Editing a minibinder against a CULT domain-containing protein

The starting design is a 93-residue minibinder that rests a strand and two helices against its target, a CULT domain-containing protein from Spiruromorpha. A model's judgment stands in for the bench here, so every structure and every change in binding is computed rather than measured.

Target sequence: MYLLWLMSCAALTIPAGSVALLCRNCGHDIVKGSALTNEKSVKAIRSYNMTILGRNQLVQVFENAVPEKFDVITASTAELRLAGKSYLADTWWPNYEWTVCVCPSCGFHLGWYFQSGNIQAKMHKSFVGLVLDYLISEEYVDLLTWVP

Starting design: QVLERYRYMLSLGKDEIVEVEFIVRKKGGYRTYDFVLRLPDGKRFIFRVSSSSDHRFLYMLPHRAARYLEEGKDEEAKKALKVLVASILEELR

This is the structural model for those sequences.
Amino acid sequence: MYLLWLMSCAALTIPAGSVALLCRNCGHDIVKGSALTNEKSVKAIRSYNMTILGRNQLVQVFENAVPEKFDVITASTAELRLAGKSYLADTWWPNYEWTVCVCPSCGFHLGWYFQSGNIQAKMHKSFVGLVLDYLISEEYVDLLTWVP
Amino acid sequence: QVLERYRYMLSLGKDEIVEVEFIVRKKGGYRTYDFVLRLPDGKRFIFRVSSSSDHRFLYMLPHRAARYLEEGKDEEAKKALKVLVASILEELR
């Protein structure tokens, strides 16, 4: 029983060779380049394209009520921990509830989980919005090499 | 008062080196840990980490690096220090 469980878990961790964006506060792997998406929002006050991990990505700028501005990228999945309740109020994607997401290793706020719930539709959609300035590219980190 | 001192060098390419020094000191009944980074242009950054530190933000990388070194997890410490140096260099551009 125990050995079969461990073998199943090991089979789920297939090395891909793709690089990640890391939590800038602690270095934890957050999102792989292959998971990056371009979820467009009409609420963005501006947007621009940027090459991230070799991919052309839409960066969208949002402003909260404080005000604070966030340059946001989106992904289908990421290594995050949901913190607290979901809310509809003040959402940047209309009809999506948002939940604060934090680094699962250090607890630093990295973005939000967005989910759309429609009981009458047979599909739900979800994605993650990540604050670009709170991440650092593993590619950039890997340019540094230790000298013996 | 200095218990241990470690020196590391990170290459940025093109003969540019960042020196990373880790200094363990004993003060009274507790230890303190300093990371001293020296950039190629001569700028220095000093991060003090103590066992009683309550910093929740921006400086978790030095704290994690110190803990990894205490636990003999050298590769984890090296990664944390690389991310720290890379983050500082990106902010200075």

The binder's first strand, from Tyr8 to Leu12, runs along the target's tail and forms backbone hydrogen bonds with Thr145 and Val147. Its first helix lies over the target loops carrying Asn25, Cys26 and Ser105. Its second helix covers the target's Tyr140, Val141, Leu144 and Trp146 and forms salt bridges with Arg24 and Asp29. Each round edits the binder, starting from the best design so far, called the reference.

What happens when the first round pairs S11K with S87Q? Ser11, on the first strand, bonds through its backbone to the target's Thr145, while Ser87, on the second helix, touches and hydrogen-bonds to Arg24. Predicted binding hardly moves, and the reference stays. Lys11 keeps the backbone bond and reaches the target's Val147, and Gln87 bonds to the backbone of Arg24. Strand pairing relies on the main chain, which may be why position 11 can take a longer residue.

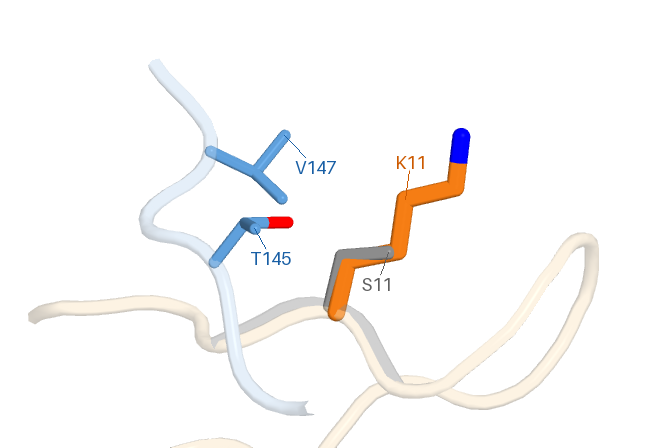
S11K beside the target's Thr145 and Val147, with the old binder laid onto the new pose, the old side chain gray, the new one orange and target residues blue. In every panel, a dashed line is a polar contact in that particular model; only those that persist from model to model count as bonds in the text.

How does the second helix respond to V83L and A86I? Val83 touches the target's Gly27 and Val141, and Ala86 meets Tyr140 and Val141. The pair leaves predicted binding about level and is not kept. Both new side chains reach the target's Ile136, and Ile86 adds Leu144, but Leu83 gives up its former partners and the binder's Val85 leaves Leu144. The extra bulk seems to trade one set of contacts for another.

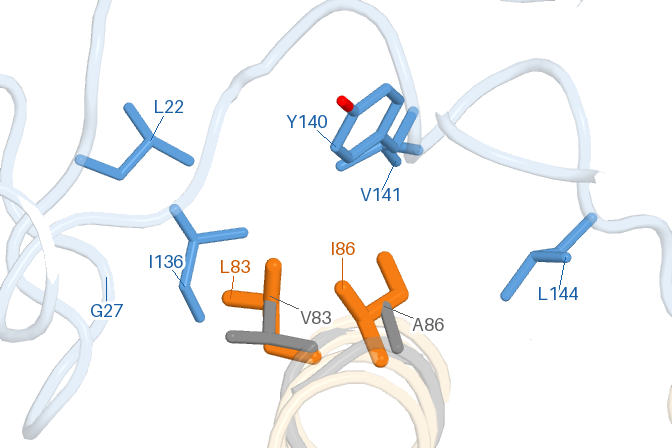
V83L and A86I with the target's Gly27, Ile136, Tyr140, Val141 and Leu144, the old binder laid onto the new pose.

What does L81V do on the second helix, where Leu81 leans against the target's Trp146? It is predicted to diminish binding. Val81 still touches the tryptophan, but the binder's Arg64 loses its bonds to Ser105, and its Phe57 moves from Phe108 to Arg24. A shorter side chain, less suited to a helix, may alter how the whole binder sits.

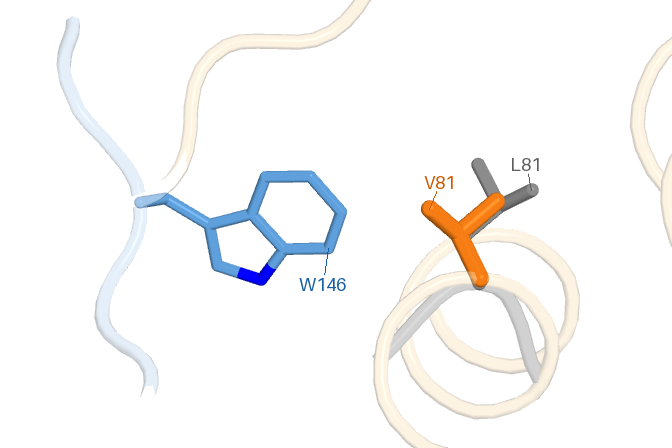
L81V next to the target's Trp146.

And what of R64F? Arg64, on the first helix, touches the target's Cys26 and hydrogen-bonds to both the side chain and backbone of Ser105. The model expects this edit to diminish binding. Phe64 only grazes the target's Asn25, and the binder's Phe57 parts from Phe108. A phenyl ring cannot donate the hydrogen bonds that arginine does, which probably explains the loss.

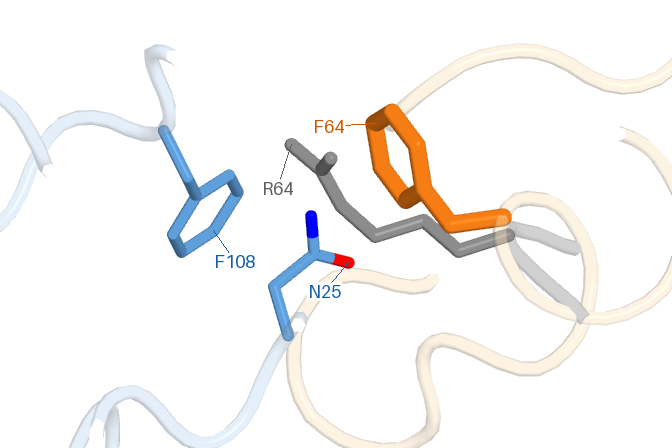
R64F with the target's Asn25 and Phe108, the old binder laid onto the new pose.

How do Y8F and S87V fare together? Tyr8 lies against the target's Trp146, and Ser87 is still hydrogen-bonded to Arg24. They are predicted to boost binding, and both enter the new reference. Phe8 keeps the tryptophan contact, Val87 touches the target's Ile136 as well as Arg24, and the binder's Glu91 gains a salt bridge with Arg24. Valine plausibly suits the nonpolar surface formed by the isoleucine and the arginine's stem, though neither edit is tested alone.

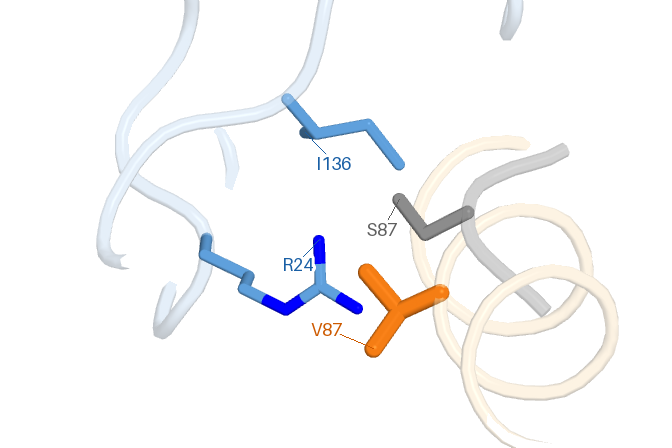
S87V with the target's Arg24 and Ile136, the old binder laid onto the new pose.

What follows from V85I and L89A, both on the second helix? Val85 rests on the target's Leu144, while Leu89 just brushes that residue and Tyr140. Together they are predicted to diminish binding sharply. Ile85 still meets Leu144, and Ala89 retains only a faint touch on Tyr140. Such small contact changes explain little. Isoleucine might crowd its neighbors, or alanine might leave a gap in the binder.

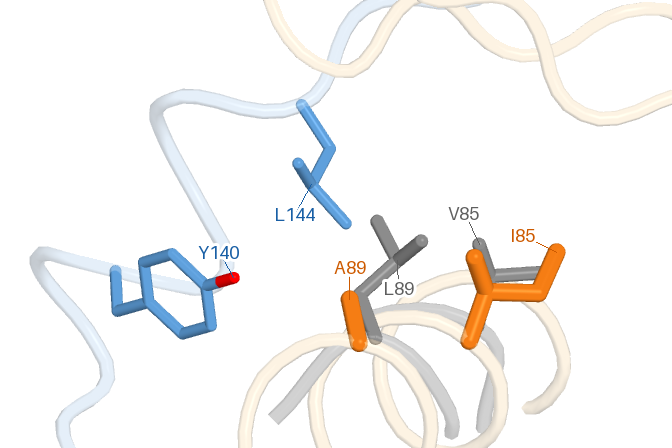
V85I and L89A near the target's Tyr140 and Leu144.

Where do F8Y and V87L lead? Phe8 sits against the target's Trp146, and Val87 against Arg24 and Ile136. The model expects them to diminish binding greatly. Both new residues keep those partners, yet the binder's Leu81 loses Trp146 and its Glu91 loses the salt bridge with Arg24. Leucine may be too bulky here, but its effect cannot be separated from the return of the tyrosine hydroxyl.

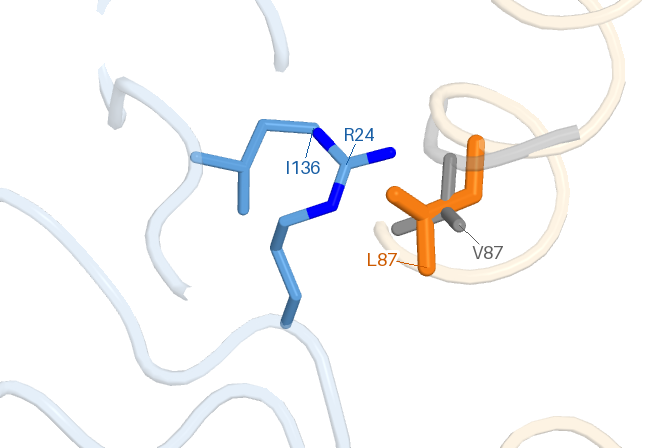
V87L with the target's Arg24 and Ile136.

What if S11K comes with M60N? Ser11 pairs with the backbone of the target's Thr145, and Met60, on the first helix, touches Asn25. Predicted binding is essentially unchanged, so neither edit is kept. Lys11 and Asn60 preserve those contacts, and the binder's Gly13 adds a backbone bond to the target's Leu143. Both positions appear to accept these polar replacements.

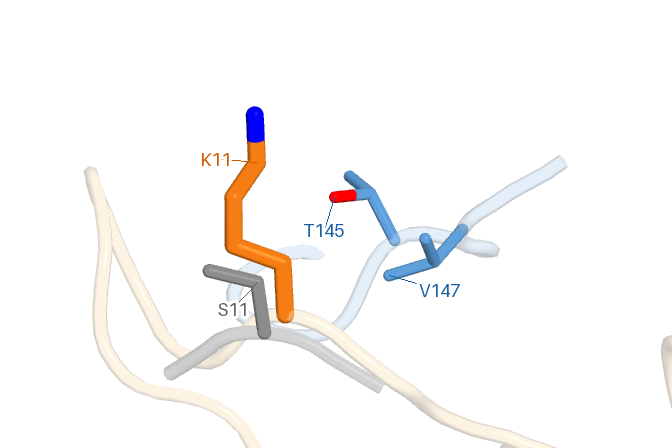
S11K alongside the target's Thr145 and Val147.

What becomes of the complex with S11R and R64D? Ser11 supplies its backbone bond to the target's Thr145, and Arg64 its hydrogen bonds to Ser105. This combination is predicted to diminish binding severely. The model cannot place the binder reliably, so there are no new contacts to read. Short, negatively charged aspartate is the likelier cause, since position 11 tolerates lysine and replacing Arg64 has already proved costly, but this round does not isolate it.

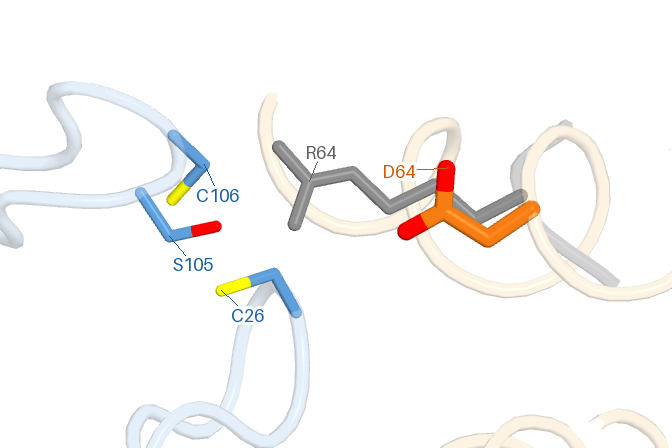
R64D with the target's Cys26, Ser105 and Cys106, the variant laid onto the earlier design's pose.

What effect does I17M have on the second strand, where Ile17 only skims the target's Val147? The prediction shows no appreciable change, and Ile17 stays. Met17 makes fuller contact with Val147, but a contact at the fringe of the interface apparently adds little.

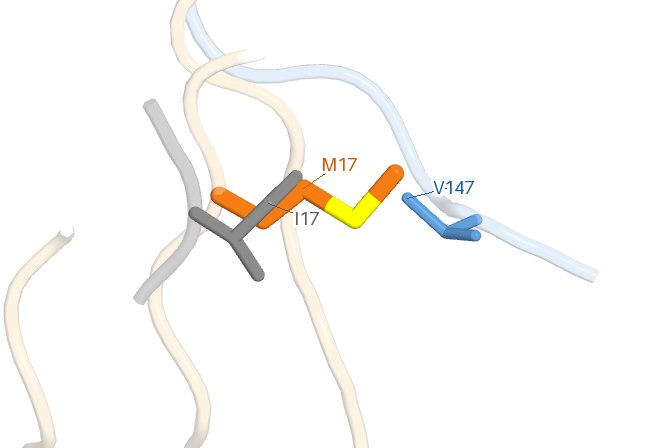
I17M near the target's Val147.

How does M60L play out, given that Met60 lies against the target's Asn25? Leucine is predicted to diminish binding. It keeps Asn25 and also reaches the target's Cys106, so lost contacts are not the explanation. Its branched, nonpolar end may fit these loops less comfortably than flexible methionine or polar asparagine.

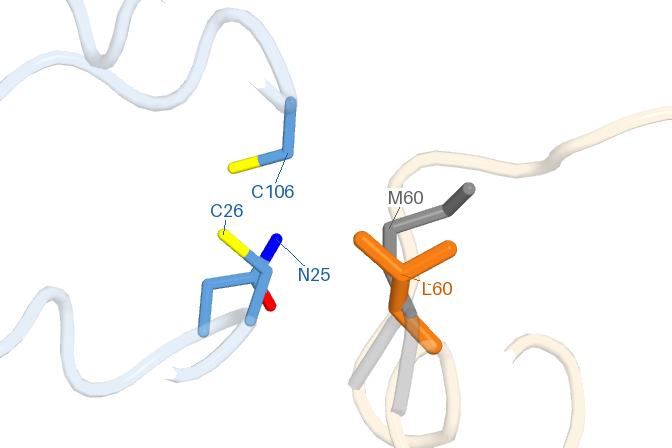
M60L with the target's Asn25, Cys26 and Cys106.

What does K82R bring to the second helix? In the reference, Lys82 stretches across the target's Val141, Leu144 and Trp146, forms a salt bridge with Asp142 and bonds to the backbone of Leu144. Binding is predicted to hold steady, and the lysine remains. Arg82 keeps the salt bridge, the backbone bond and the tryptophan contact, and adds a bond to the backbone of Val141. Either long, positive side chain seems able to do this job.

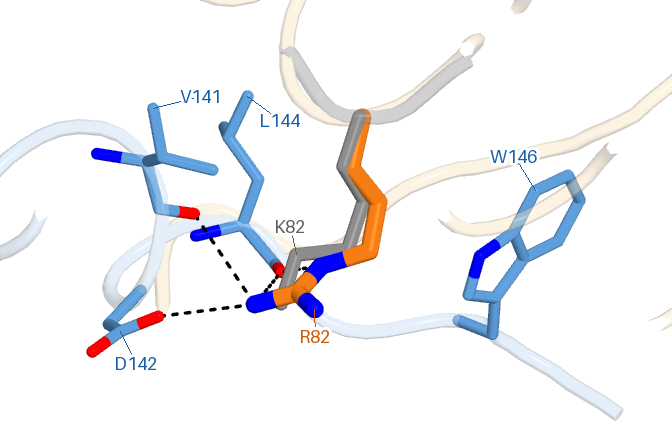
K82R among the target's Val141, Asp142, Leu144 and Trp146.

What about M60S, which puts a small side chain where methionine meets the target's Asn25? Predicted binding comes out much the same, and the reference stands. Ser60 hydrogen-bonds to Asn25, perhaps making up for the lost surface contact. With the asparagine and leucine results, this suggests that fit matters more here than hydrophobicity.

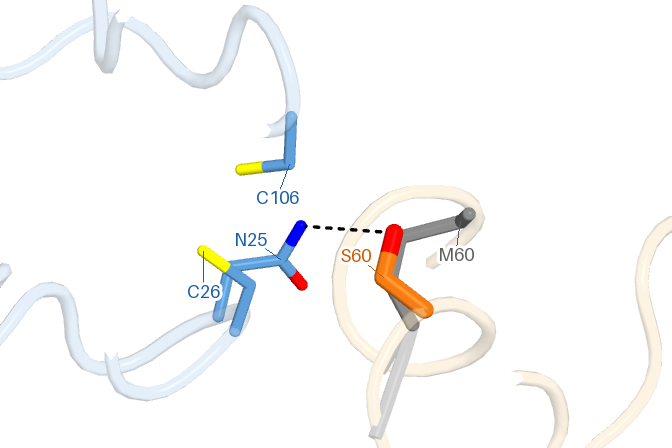
M60S with the target's Asn25, Cys26 and Cys106.

How does the design take M9Q and L61I? Met9, on the first strand, touches the target's Val147 and pairs with its backbone, while Leu61, on the first helix, covers Asn25 and Cys26. The two edits are predicted to diminish binding by a wide margin. Those contacts survive and the binder's Lys79 gains a salt bridge with Glu138, but its Arg64 loses the bond to the backbone of Ser105. Isoleucine's branch near the main chain might shift the helix, or glutamine might be a poorer partner for valine.

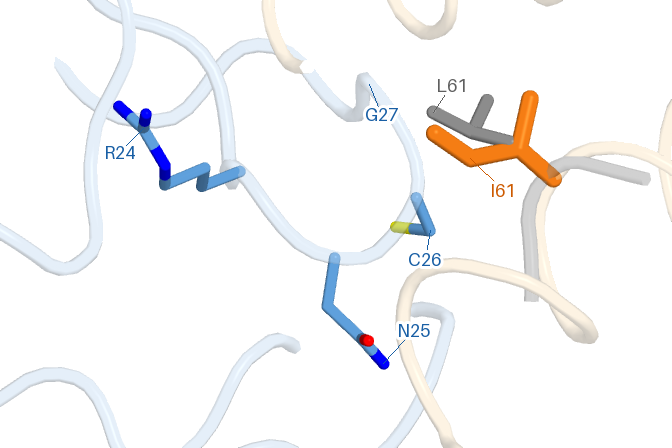
L61I beside the target loop from Arg24 to Gly27.

What happens with K82I, at the lysine that links to the target's Asp142 and the backbone of Leu144? This edit is expected to diminish binding. Ile82 touches Leu144 and Trp146, but the salt bridge, the hydrogen bond and the Val141 contact are gone. Since arginine is tolerated, the position probably needs a long side chain with a positive tip.

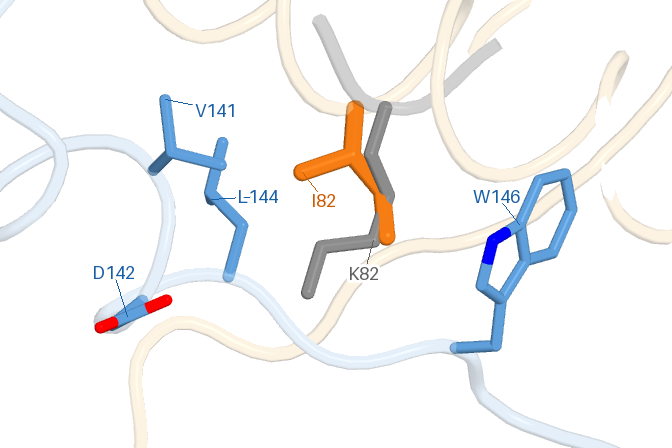
K82I among the target's Val141, Asp142, Leu144 and Trp146.

What does F57H do on the first helix, where Phe57 by now only grazes the target's Asn25? Histidine is predicted to boost binding and joins the reference. It touches Asn25 just as lightly, so the contacts do not account for the gain. A smaller, more polar ring may simply suit this edge of the interface.

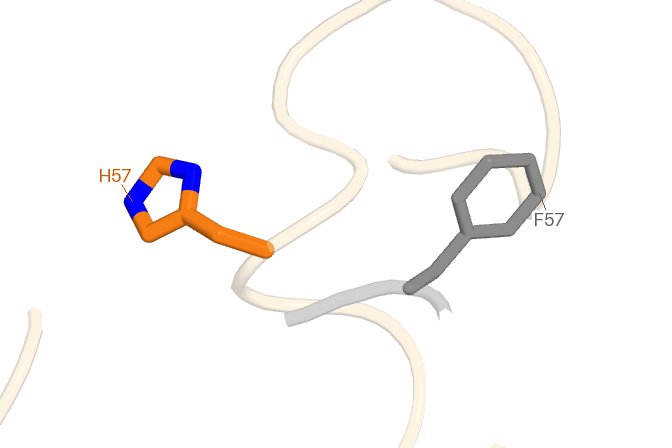
F57H, with the old binder laid onto the new pose and no target residue close enough to be drawn.

And how does L61V turn out, where Leu61 covers the target's Asn25 and Cys26? The model expects it to diminish binding steeply, and it is dropped. Val61 scarcely reaches either residue, and the binder's Met60 loses a contact with Cys26. Both valine and isoleucine branch close to the backbone, so leucine's reach and its ease in a helix probably matter here.

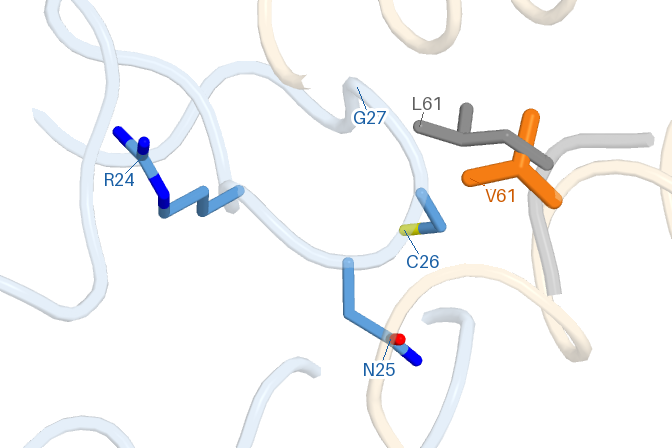
L61V beside the target loop from Arg24 to Gly27.

The best design overall carries Y8F, F57H and S87V. It is predicted to bind far better than the start, and the model is confident of its interface.

Final design: QVLERYRFMLSLGKDEIVEVEFIVRKKGGYRTYDFVLRLPDGKRFIFRVSSSSDHRHLYMLPHRAARYLEEGKDEEAKKALKVLVAVILEELR

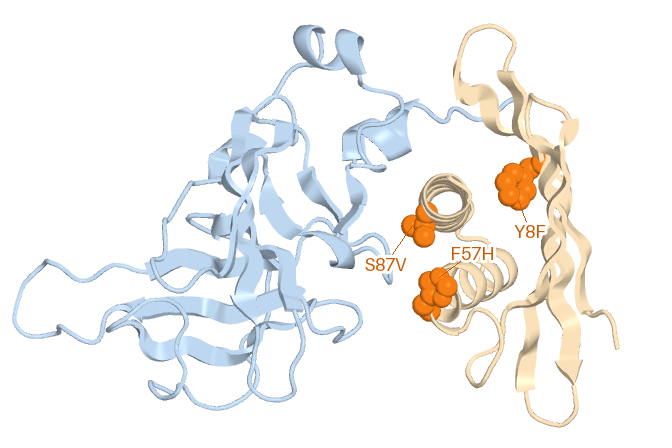
The final complex, with the target pale blue, the binder pale orange and the side chains that differ from the start shown as orange spheres.

Against this target, the predictions favor a binder strand that pairs with the tail through the backbone at positions 9 and 11, with nonpolar side chains gathered around the target's Leu144 and Trp146. These include Phe8, Leu10, Leu12, Leu81, Val85 and Leu89. On the second helix, they favor lysine or arginine at 82 for the target's Asp142, a compact valine at 87 against Arg24 and Ile136, and glutamates at 90 and 91 beside Arg24. The support for Phe8, Val85, Val87 and Leu89 comes from paired edits, and the glutamates are never varied.

On the first helix, the predictions favor leucine at 61 over the target's Asn25 and Cys26, arginine at 64 for hydrogen bonds to Ser105, and histidine over phenylalanine at 57. Position 60 accepts methionine or a small polar residue. They argue against shortening Leu61 or Leu81 to valine, placing leucine at 60, and removing the positive, hydrogen-bonding tips at 64 and 82.